Side-chain swaps in an antibody Fv against an ANTAR domain-containing protein

Target, an ANTAR domain-containing protein from Streptomyces: MPVPLREGDRHHTTPADAAWPEIRTLAETLSAGRSRDADIMMWSAATTLSARDVQIFVAQCRAVGLEEAADQVITNAARRDTQAVLNIASALHDSEQYTDAGLLLSAAAQEE

Starting Fv, its heavy (HC) and light (LC) chains each numbered sequentially: VH: QVQLQESGPGLVKPSETLSLTCTVSGFSLSFSVVHWVRQAPGKGLEWLGVIHLLGLKHYNTPFTSRLTISVDTSKNQFSLKLSSVTAADTAVYYCARSQYSYFDHWGQGTLVTVSS VL: EIVLTQSPDFQSVTPKEKVTITCRASQSIGGELHWYQQKPDQSPKLLIKHASNLASGIPSRFSGSGSGTDFTLTINSLEAEDAATYYCQQQEENIITFGQGTKLEIK

Predicted structure:
């Protein structure tokens, strides 16, 4: 395989490095203590995105250290209808986000 | 009793700005987003863009330089502005609610004709 | 960006026959493919969500199937009122795309 480009070349993976502006805005909202606005963003992501986009949103949150936000988006998504939950779980599984898929399915099993 | 209703002028001159408003009722803006979709006469559906609650916007690529979508939550209104219009922008314009990546409610649409 | 390609573009059909419309995605979208019906001079109406779930109020003669890239809408005993244009739709990376449409006419 190719030679590593540079050891330590990546400065820090921070929310400012996220590809989606929603991740940067979420991080800024959280660090400003605007918890109500952050909750709305995490709810909106969980309930309005496609299964593939939920998977990506969660992965990007984790990649930039927003671990609690990732967990919250997954548990919010568990409230979608059964087919949507299964499609999100499948997307997470196919992307090797196995812990995320387990969290989603566990949370959905508790919804009633 | 979810309702979406488009309004705006039916005729716009070339090179001017097309402005439309979508008034919504019967659902919480906290759990739903509204998209704009258009359909030229005899043609298929074309997605234009969306605005999420905190002002985050996504536009279909061909429209990124001409399109502005906004929301006024105190009036339950979504707005669309498309600048520098041509005859190719003649279409029925719809607003549609998305909850889970699909559109479960649509406005009745409003025809906008771009003509001298 | 994901392109959705429908087949056929147009089909003339006889009442009570079974009709099949396909939608092919340029890359896998899992089960996140949705179908709409649009009658002349009307807004689109949601028919099927998540590839196979009928929307509220949709007759059971409509069904959907597929996963990955190949999806099918089936009408299992066509009625005259089903003459319409049918569209598939998906969302990927916050971008919505529609298929080009399939028009059904009654013979």
């Amino acid at each position: 395989m190719p030679v590593p480009l540079r050891e330590g070349d990546r400065h820090h993976t921070t929310p400012a490095d996220a590809a989606w502006p929603e991740i940067r805005t979420l991080a800024e909202t959280l660090s400003a203590g605007r918890s109500r606005d952050a909750d709305i963003m995490m709810w909106s992501a969980a309930t309005t995105l496609s299964a593939r986009d939920v998977q990506i949103f969660v992965a990007q949150c984790r990649a930039v250290g927003l671990e609690e936000a990732a967990d919250q988006v997954i548990t919010n998504a568990a409230r979608r209808d059964t087919q949507a939950v299964l499609n999100i779980a499948s997307a997470l599984h196919d992307s090797e986000q196995y812990t995320d898929a387990g969290l989603l399915l566990s949370a959905a099993a508790q919804e009633e | 009793q979810v309702q979406l209703q488009e309004s705006g002028p039916g005729l716009v001159k070339p090179s001017e700005t097309l402005s439309l408003t979508c008034t919504v009722s019967g659902f919480s803006l906290s759990f739903s987003v509204v998209h704009w979709v258009r359909q030229a006469p005899g043609k298929g559906l074309e997605w234009l863009g969306v605005i999420h609650l905190l002002g985050l916007k996504h536009y279909n690529t061909p429209f990124t330089s001409r399109l502005t979508i906004s929301v006024d939550t105190s009036k339950n209104q979504f707005s669309l502005k498309l600048s520098s219009v041509t005859a190719a922008d003649t279409a029925v314009y719809y607003c549609a609610r998305s909850q889970y990546s699909y559109f479960d409610h649509w406005g009745q649409g409003t025809l906008v004709t771009v003509s001298s | 960006e994901i392109v959705l390609t429908q087949s056929p573009d147009f089909q003339s059909v006889t009442p009570k026959e079974k009709v099949t419309i396909t939608c092919r995605a340029s890359q896998s979208i899992g089960g996140e493919l949705h179908w709409y019906q649009q009658k002349p001079d009307q807004s689109p109406k949601l028919l099927i969500k998540h590839a196979s779930n009928l929307a509220s109020g949709i007759p059971s003669r409509f069904s959907g199937s597929g996963s990955g890239t190949d999806f099918t809408l089936t009408i299992n005993s066509l009625e005259a009122e089903d003459a319409a244009t049918y569209y598939c739709q998906q969302q990927e990376e916050n971008i919505i795309t529609f298929g080009q449409g399939t028009k059904l006419e009654i013979k």

All structures and binding effects described here are computed, not measured.

Round 1: What does LC Glu92Asp do?

Prediction: It is strongly disfavored by the calculation. In CDR-L3, LC Glu92 forms a salt bridge with target Arg52. Aspartate keeps the charge but may lack the reach, though the variant cannot be placed reliably on the target.

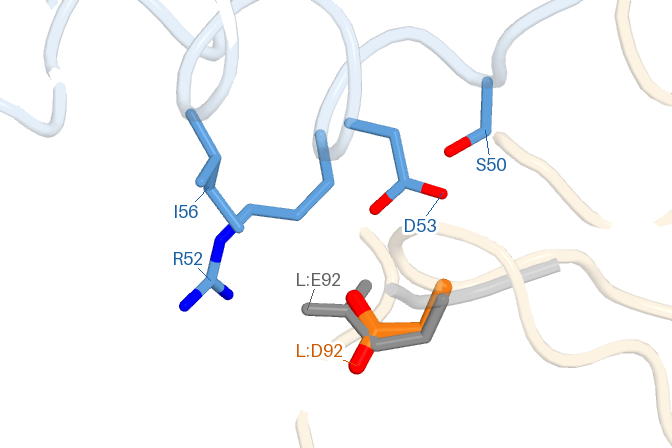
LC Glu92Asp laid onto the baseline pose, with the old side chain gray, the new one orange, and target Ser50, Arg52, Asp53 and Ile56 blue. These views use one predicted model apiece and draw its polar contacts as dashes; the text goes by what most predictions agree on, which may be fewer bonds.

Round 2: How does HC Val33Ser + LC Gln91Asn fare?

Prediction: The pair is predicted to diminish binding greatly. HC Val33 rests against target Thr48, while LC Gln91 hydrogen-bonds to target Ser50 and Asp53. Either smaller side chain could loosen the fit, but no dependable structure emerges.

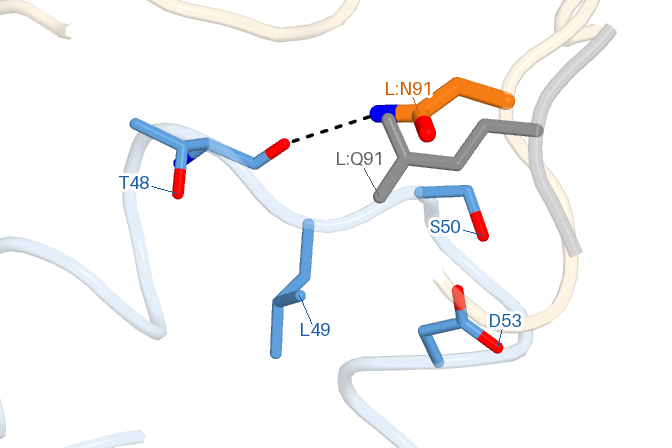
LC Gln91Asn beside target Thr48, Leu49, Ser50 and Asp53.

Round 3: What about HC Tyr100Glu, in CDR-H3?

Prediction: This swap is predicted to boost binding greatly, and it enters the baseline. Tyrosine lies against target Arg80. Glutamate keeps that contact, adding a salt bridge to it and a backbone hydrogen bond with target Thr47. Complementary charge probably helps.

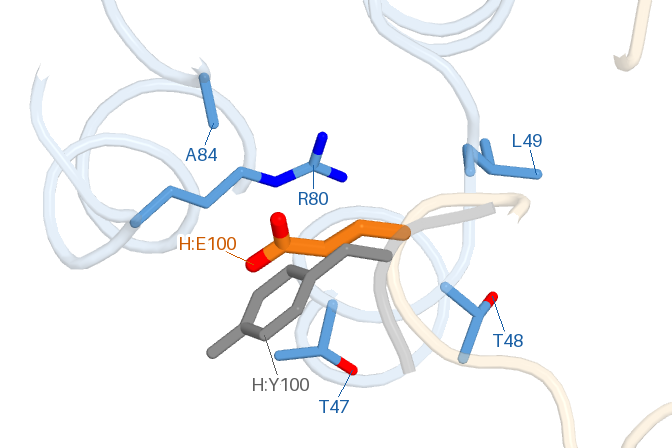
HC Tyr100Glu with target Thr47, Thr48 and Arg80.

Round 4: What follows from HC Ser101Leu, next door?

Prediction: The calculation heavily disfavors it. Both residues touch target Ser50, but leucine loses serine's backbone hydrogen bond with target Thr48. The binder shifts, breaking the bonds from HC Glu100 to target Thr47 and HC His58 to target Glu22. Leucine seems too bulky for this close approach.

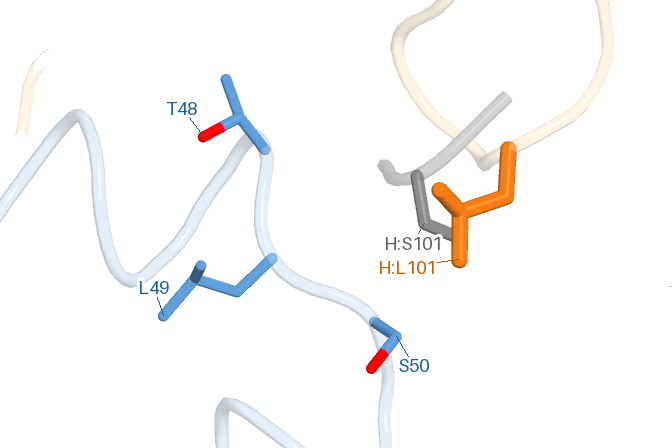
HC Ser101Leu against target Thr48, Leu49 and Ser50.

Round 5: What happens with HC Leu56Ala + LC Glu32Asp?

Prediction: The calculation favors the pair, and both swaps carry forward. HC Ala56, in CDR-H2, keeps contact with target Glu22 but gives up Pro21. LC Asp32, in CDR-L1, packs less but retains hydrogen bonds to target Asn87 and the Ala51 backbone. A shorter acid may hold those bonds with less loss of flexibility, but neither swap is tested alone.

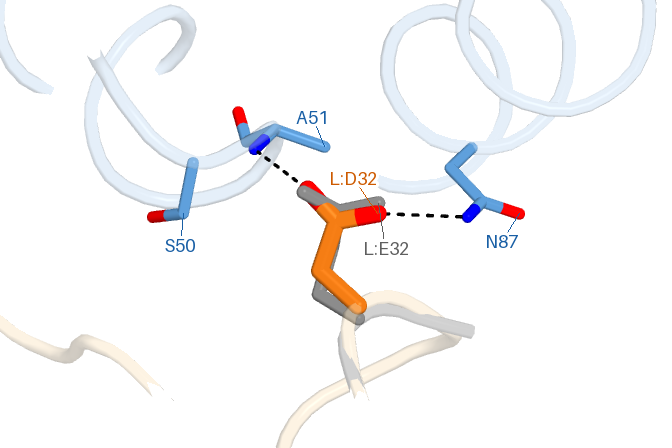
LC Glu32Asp near target Ser50, Ala51 and Asn87.

Round 6: How does HC Leu53Pro + HC Ala56Leu + LC Ser52Arg + LC Asn94Tyr compare?

Prediction: The set is predicted to boost binding and becomes the baseline. LC Tyr94 keeps the backbone bond to target Asp53 and brings its ring against target Trp20, Glu22 and Leu49. The restored HC Leu56 covers target Pro21, Glu22 and Thr25. LC Arg52 leans on target Gln83, which serine only grazed, while HC Pro53 preserves contact with target Ile40 and Ser44. Broader packing may explain the gain, which cannot be assigned to one swap.

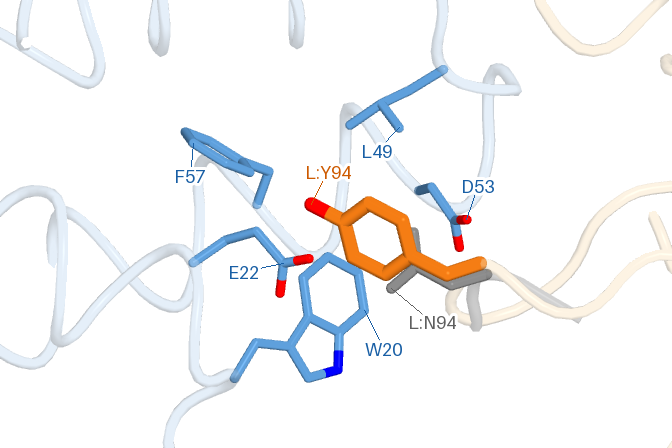
LC Asn94Tyr among target Trp20, Glu22, Leu49 and Asp53.

Round 7: What comes of HC Leu54Glu + HC His58Lys + LC Arg52Leu + LC Gln91His?

Prediction: Together they are strongly disfavored in the calculation. HC Lys58 gains a salt bridge with target Glu22, and HC Glu54 trades contact with target Asp37 for a hydrogen bond to Ser44. However, LC His91 loses the bond to target Asp53, and LC Leu52 scarcely reaches target Gln83. These losses, and perhaps an acid placed near target Asp37, may outweigh the new bonds.

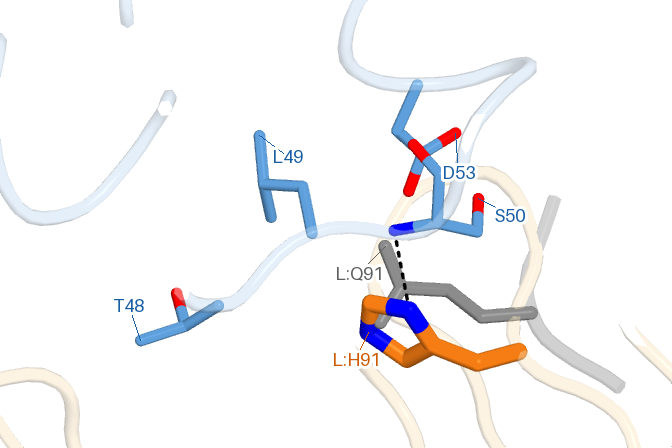
LC Gln91His with target Leu49, Ser50 and Asp53.

Round 8: What is the effect of LC Glu92Tyr?

Prediction: Binding is predicted to diminish sharply. Neutral tyrosine cannot form the salt bridge with target Arg52, a likely cause, although how this variant sits on the target is uncertain.

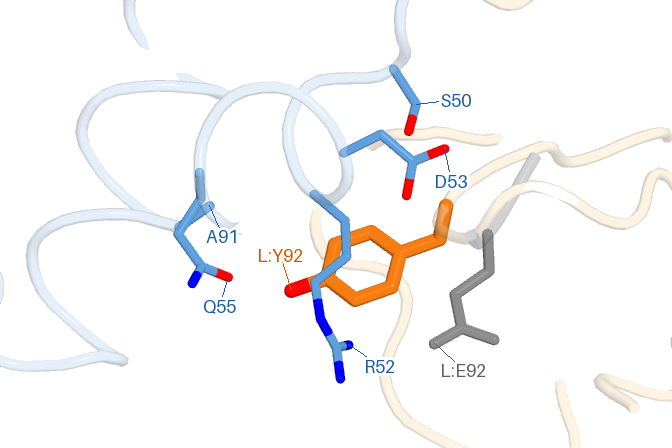
LC Glu92Tyr laid onto the baseline pose, near target Arg52, Asp53 and Gln55.

Round 9: And HC His52Ala + LC Asp32Ala?

Prediction: The calculation disfavors this pair by a wide margin. HC position 52 makes only faint contact before and after. LC Ala32 loses the hydrogen bonds to target Ala51 and Asn87, and LC Gln91 loses its bond to target Asp53. Those polar losses are a plausible cause, though the HC swap may contribute.

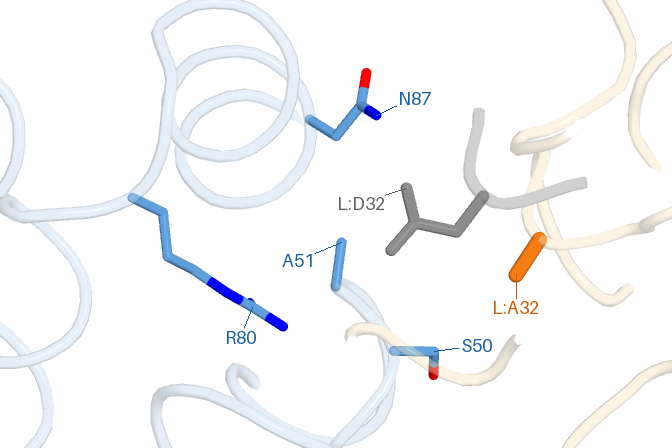
LC Asp32Ala beside target Ser50, Ala51 and Asn87.

Round 10: What does HC Glu100Tyr do on this baseline?

Prediction: The reversal is predicted to diminish binding. Tyrosine still meets target Arg80 and bonds to the Thr47 backbone, but the backbone bond with target Thr48 disappears. As in round 3, an acid seems better suited beside the arginine, although this baseline's model shows no direct salt bridge there.

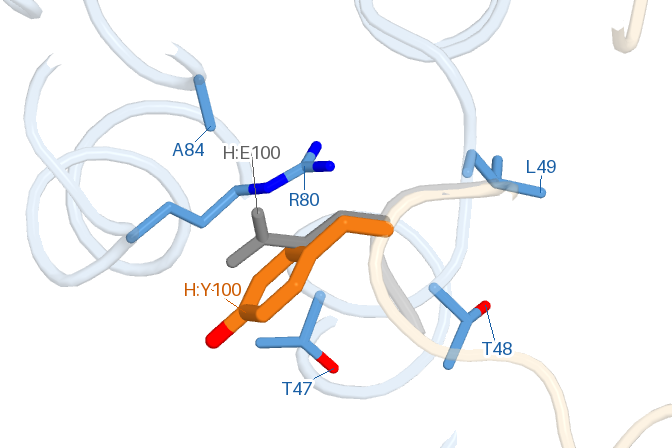
HC Glu100Tyr near target Thr47, Thr48 and Arg80.

Round 11: How about HC Leu56Ile + HC Ser98Gly + LC Asp32Glu + LC Glu92Arg?

Prediction: The combination is expected to diminish binding greatly. The binder sits differently, with LC Arg92 leaving target Arg52 for target Ser90 and Asp94, and HC Ile56 meeting target Trp20, Glu22 and Leu49. LC Glu32 lacks the bond to target Ala51, and HC Gly98 makes no lasting contact. The charge reversal may drive the rearrangement, but this round does not isolate it.

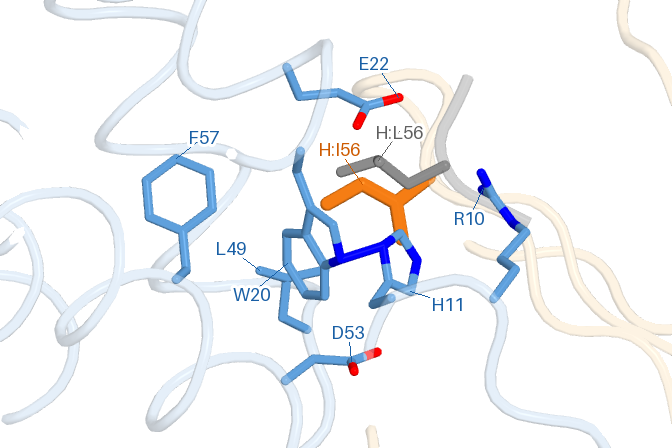
HC Leu56Ile, with the old binder laid onto the new pose, near target Trp20, Glu22 and Leu49.

Round 12: Where does HC Ser30Arg, in CDR-H1, lead?

Prediction: Computed binding is essentially unchanged. Either residue merely brushes target Ile40, suggesting a peripheral position. HC Phe31 loses contact with target Trp43 at no evident cost.

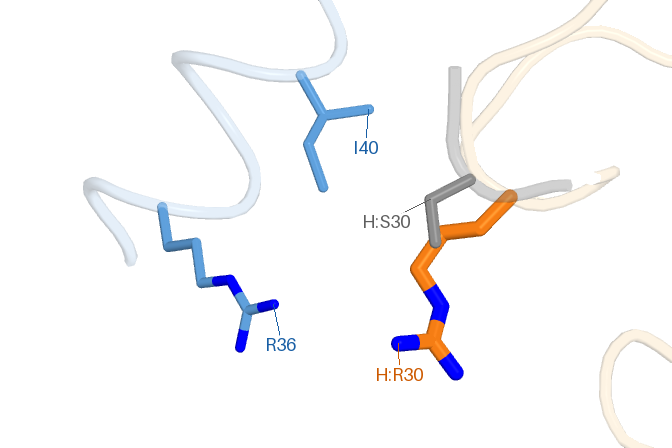
HC Ser30Arg with target Arg36 and Ile40.

Round 13: What does LC Glu92Arg do alone?

Prediction: It is heavily disfavored by the calculation. The salt bridge vanishes, and the new side chain hardly meets target Arg52, as expected for like charges. Together with the aspartate and tyrosine variants, this suggests that both negative charge and length matter.

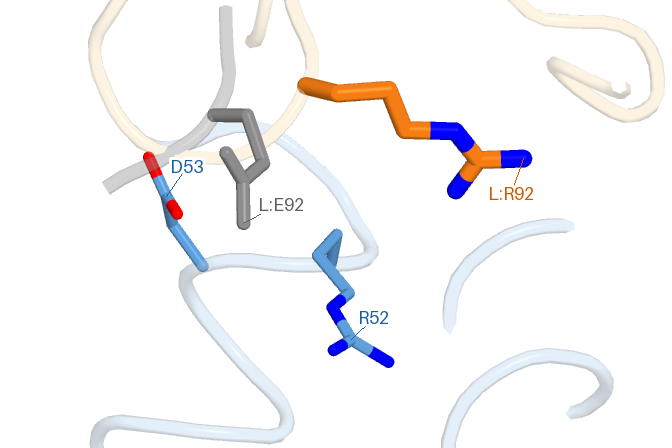
LC Glu92Arg beside target Arg52 and Asp53.

Round 14: How does LC Ser28Asp, in CDR-L1, fare?

Prediction: The calculation neither favors nor disfavors it, so the baseline stands. A backbone hydrogen bond to target Arg52 gives way to a glancing contact, and the added acid forms no salt bridge. That bond appears dispensable.

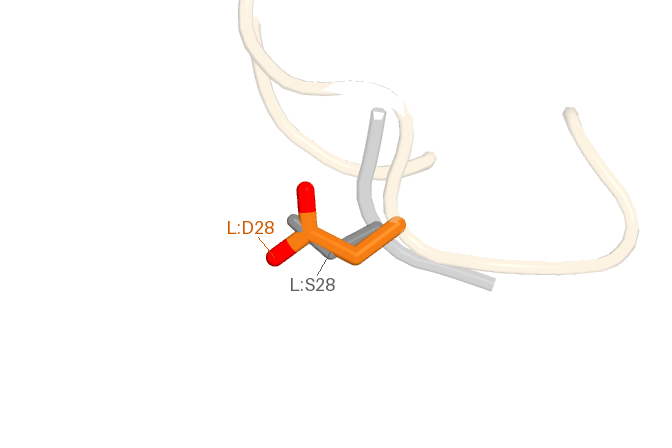
LC Ser28Asp, with no target residue near enough to draw.

Round 15: What happens with HC Ser101Ile?

Prediction: This swap is predicted to diminish binding. Isoleucine touches target Leu49 and Ser50, but the backbone bonds joining HC positions 100 and 101 to target Thr47 and Thr48 are lost. As with leucine, bulk apparently disrupts the backbone pairing.

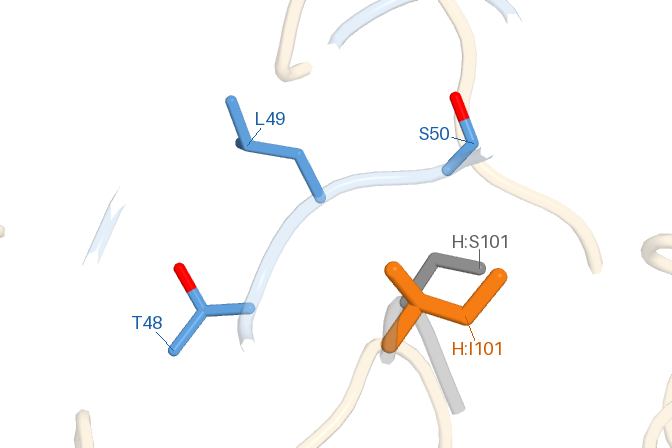
HC Ser101Ile against target Thr48, Leu49 and Ser50.

Round 16: What about HC Glu100Tyr + LC Asp32Glu?

Prediction: The calculation disfavors restoring these starting residues. LC Glu32 keeps the hydrogen bonds to target Ala51 and Asn87, while HC Tyr100 again loses the backbone bond with target Thr48. Round 10 suggests that tyrosine alone could account for the decline.

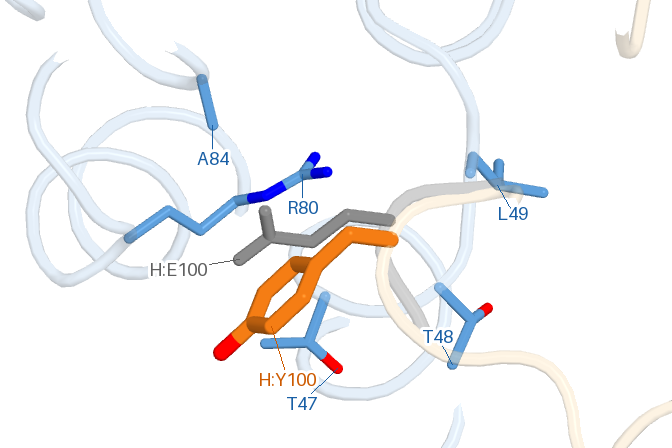
HC Glu100Tyr among target Thr47, Thr48, Arg80 and Ala84.

Round 17: What results from HC Leu56Phe + HC Ser98Met + HC Glu100Met + LC Arg52Lys?

Prediction: Binding is predicted to diminish. HC Phe56 adds contact with target Met41, HC Met98 with target Thr48, and HC Met100 with target Ala84. Yet hydrogen bonds from HC position 100 to target Thr48 and LC Gln91 to target Asp53 disappear, and LC Lys52 only skims target Gln83. Extra nonpolar contact seemingly fails to repay these losses.

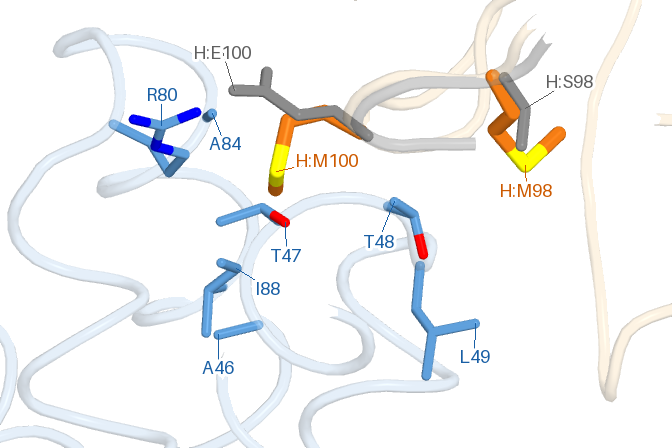
HC Glu100Met + HC Ser98Met near target Thr47, Thr48, Arg80 and Ala84.

The best design overall is the round 6 baseline, which the calculation strongly favors over the start. It carries HC Leu53Pro + HC Tyr100Glu + LC Glu32Asp + LC Ser52Arg + LC Asn94Tyr.

Its sequence: VH: QVQLQESGPGLVKPSETLSLTCTVSGFSLSFSVVHWVRQAPGKGLEWLGVIHPLGLKHYNTPFTSRLTISVDTSKNQFSLKLSSVTAADTAVYYCARSQESYFDHWGQGTLVTVSS VL: EIVLTQSPDFQSVTPKEKVTITCRASQSIGGDLHWYQQKPDQSPKLLIKHARNLASGIPSRFSGSGSGTDFTLTINSLEAEDAATYYCQQQEEYIITFGQGTKLEIK

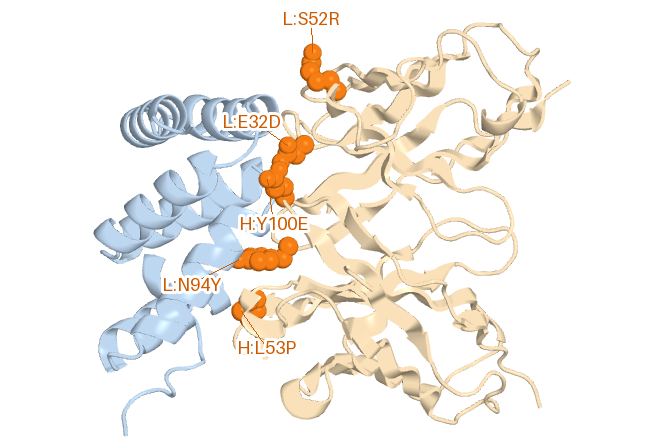
The whole final complex, with the target pale blue, the binder pale orange, and side chains that differ from the start as orange spheres.

What does this target want from a binder?

The predictions most clearly favor glutamate at LC 92 to reach target Arg52, glutamate at HC 100 beside target Arg80, and a small serine at HC 101, where CDR-H3 pairs with the backbone of target Thr47 and Thr48.

With less certainty, because these swaps come in groups, they favor hydrogen-bonding side chains at LC Asp32, facing target Ala51 and Asn87, and at LC Gln91, facing target Asp53. The favored design surrounds these with packing: LC Tyr94 by target Trp20 and Leu49, LC Arg52 along target Gln83, and nonpolar HC Phe31, Val33, Pro53, Leu54 and Leu56 against the target's helices.

The predictions argue against shortening, neutralizing or reversing the acid at LC 92, adding bulk at HC 101, or giving up central hydrogen bonds for extra hydrophobic contact.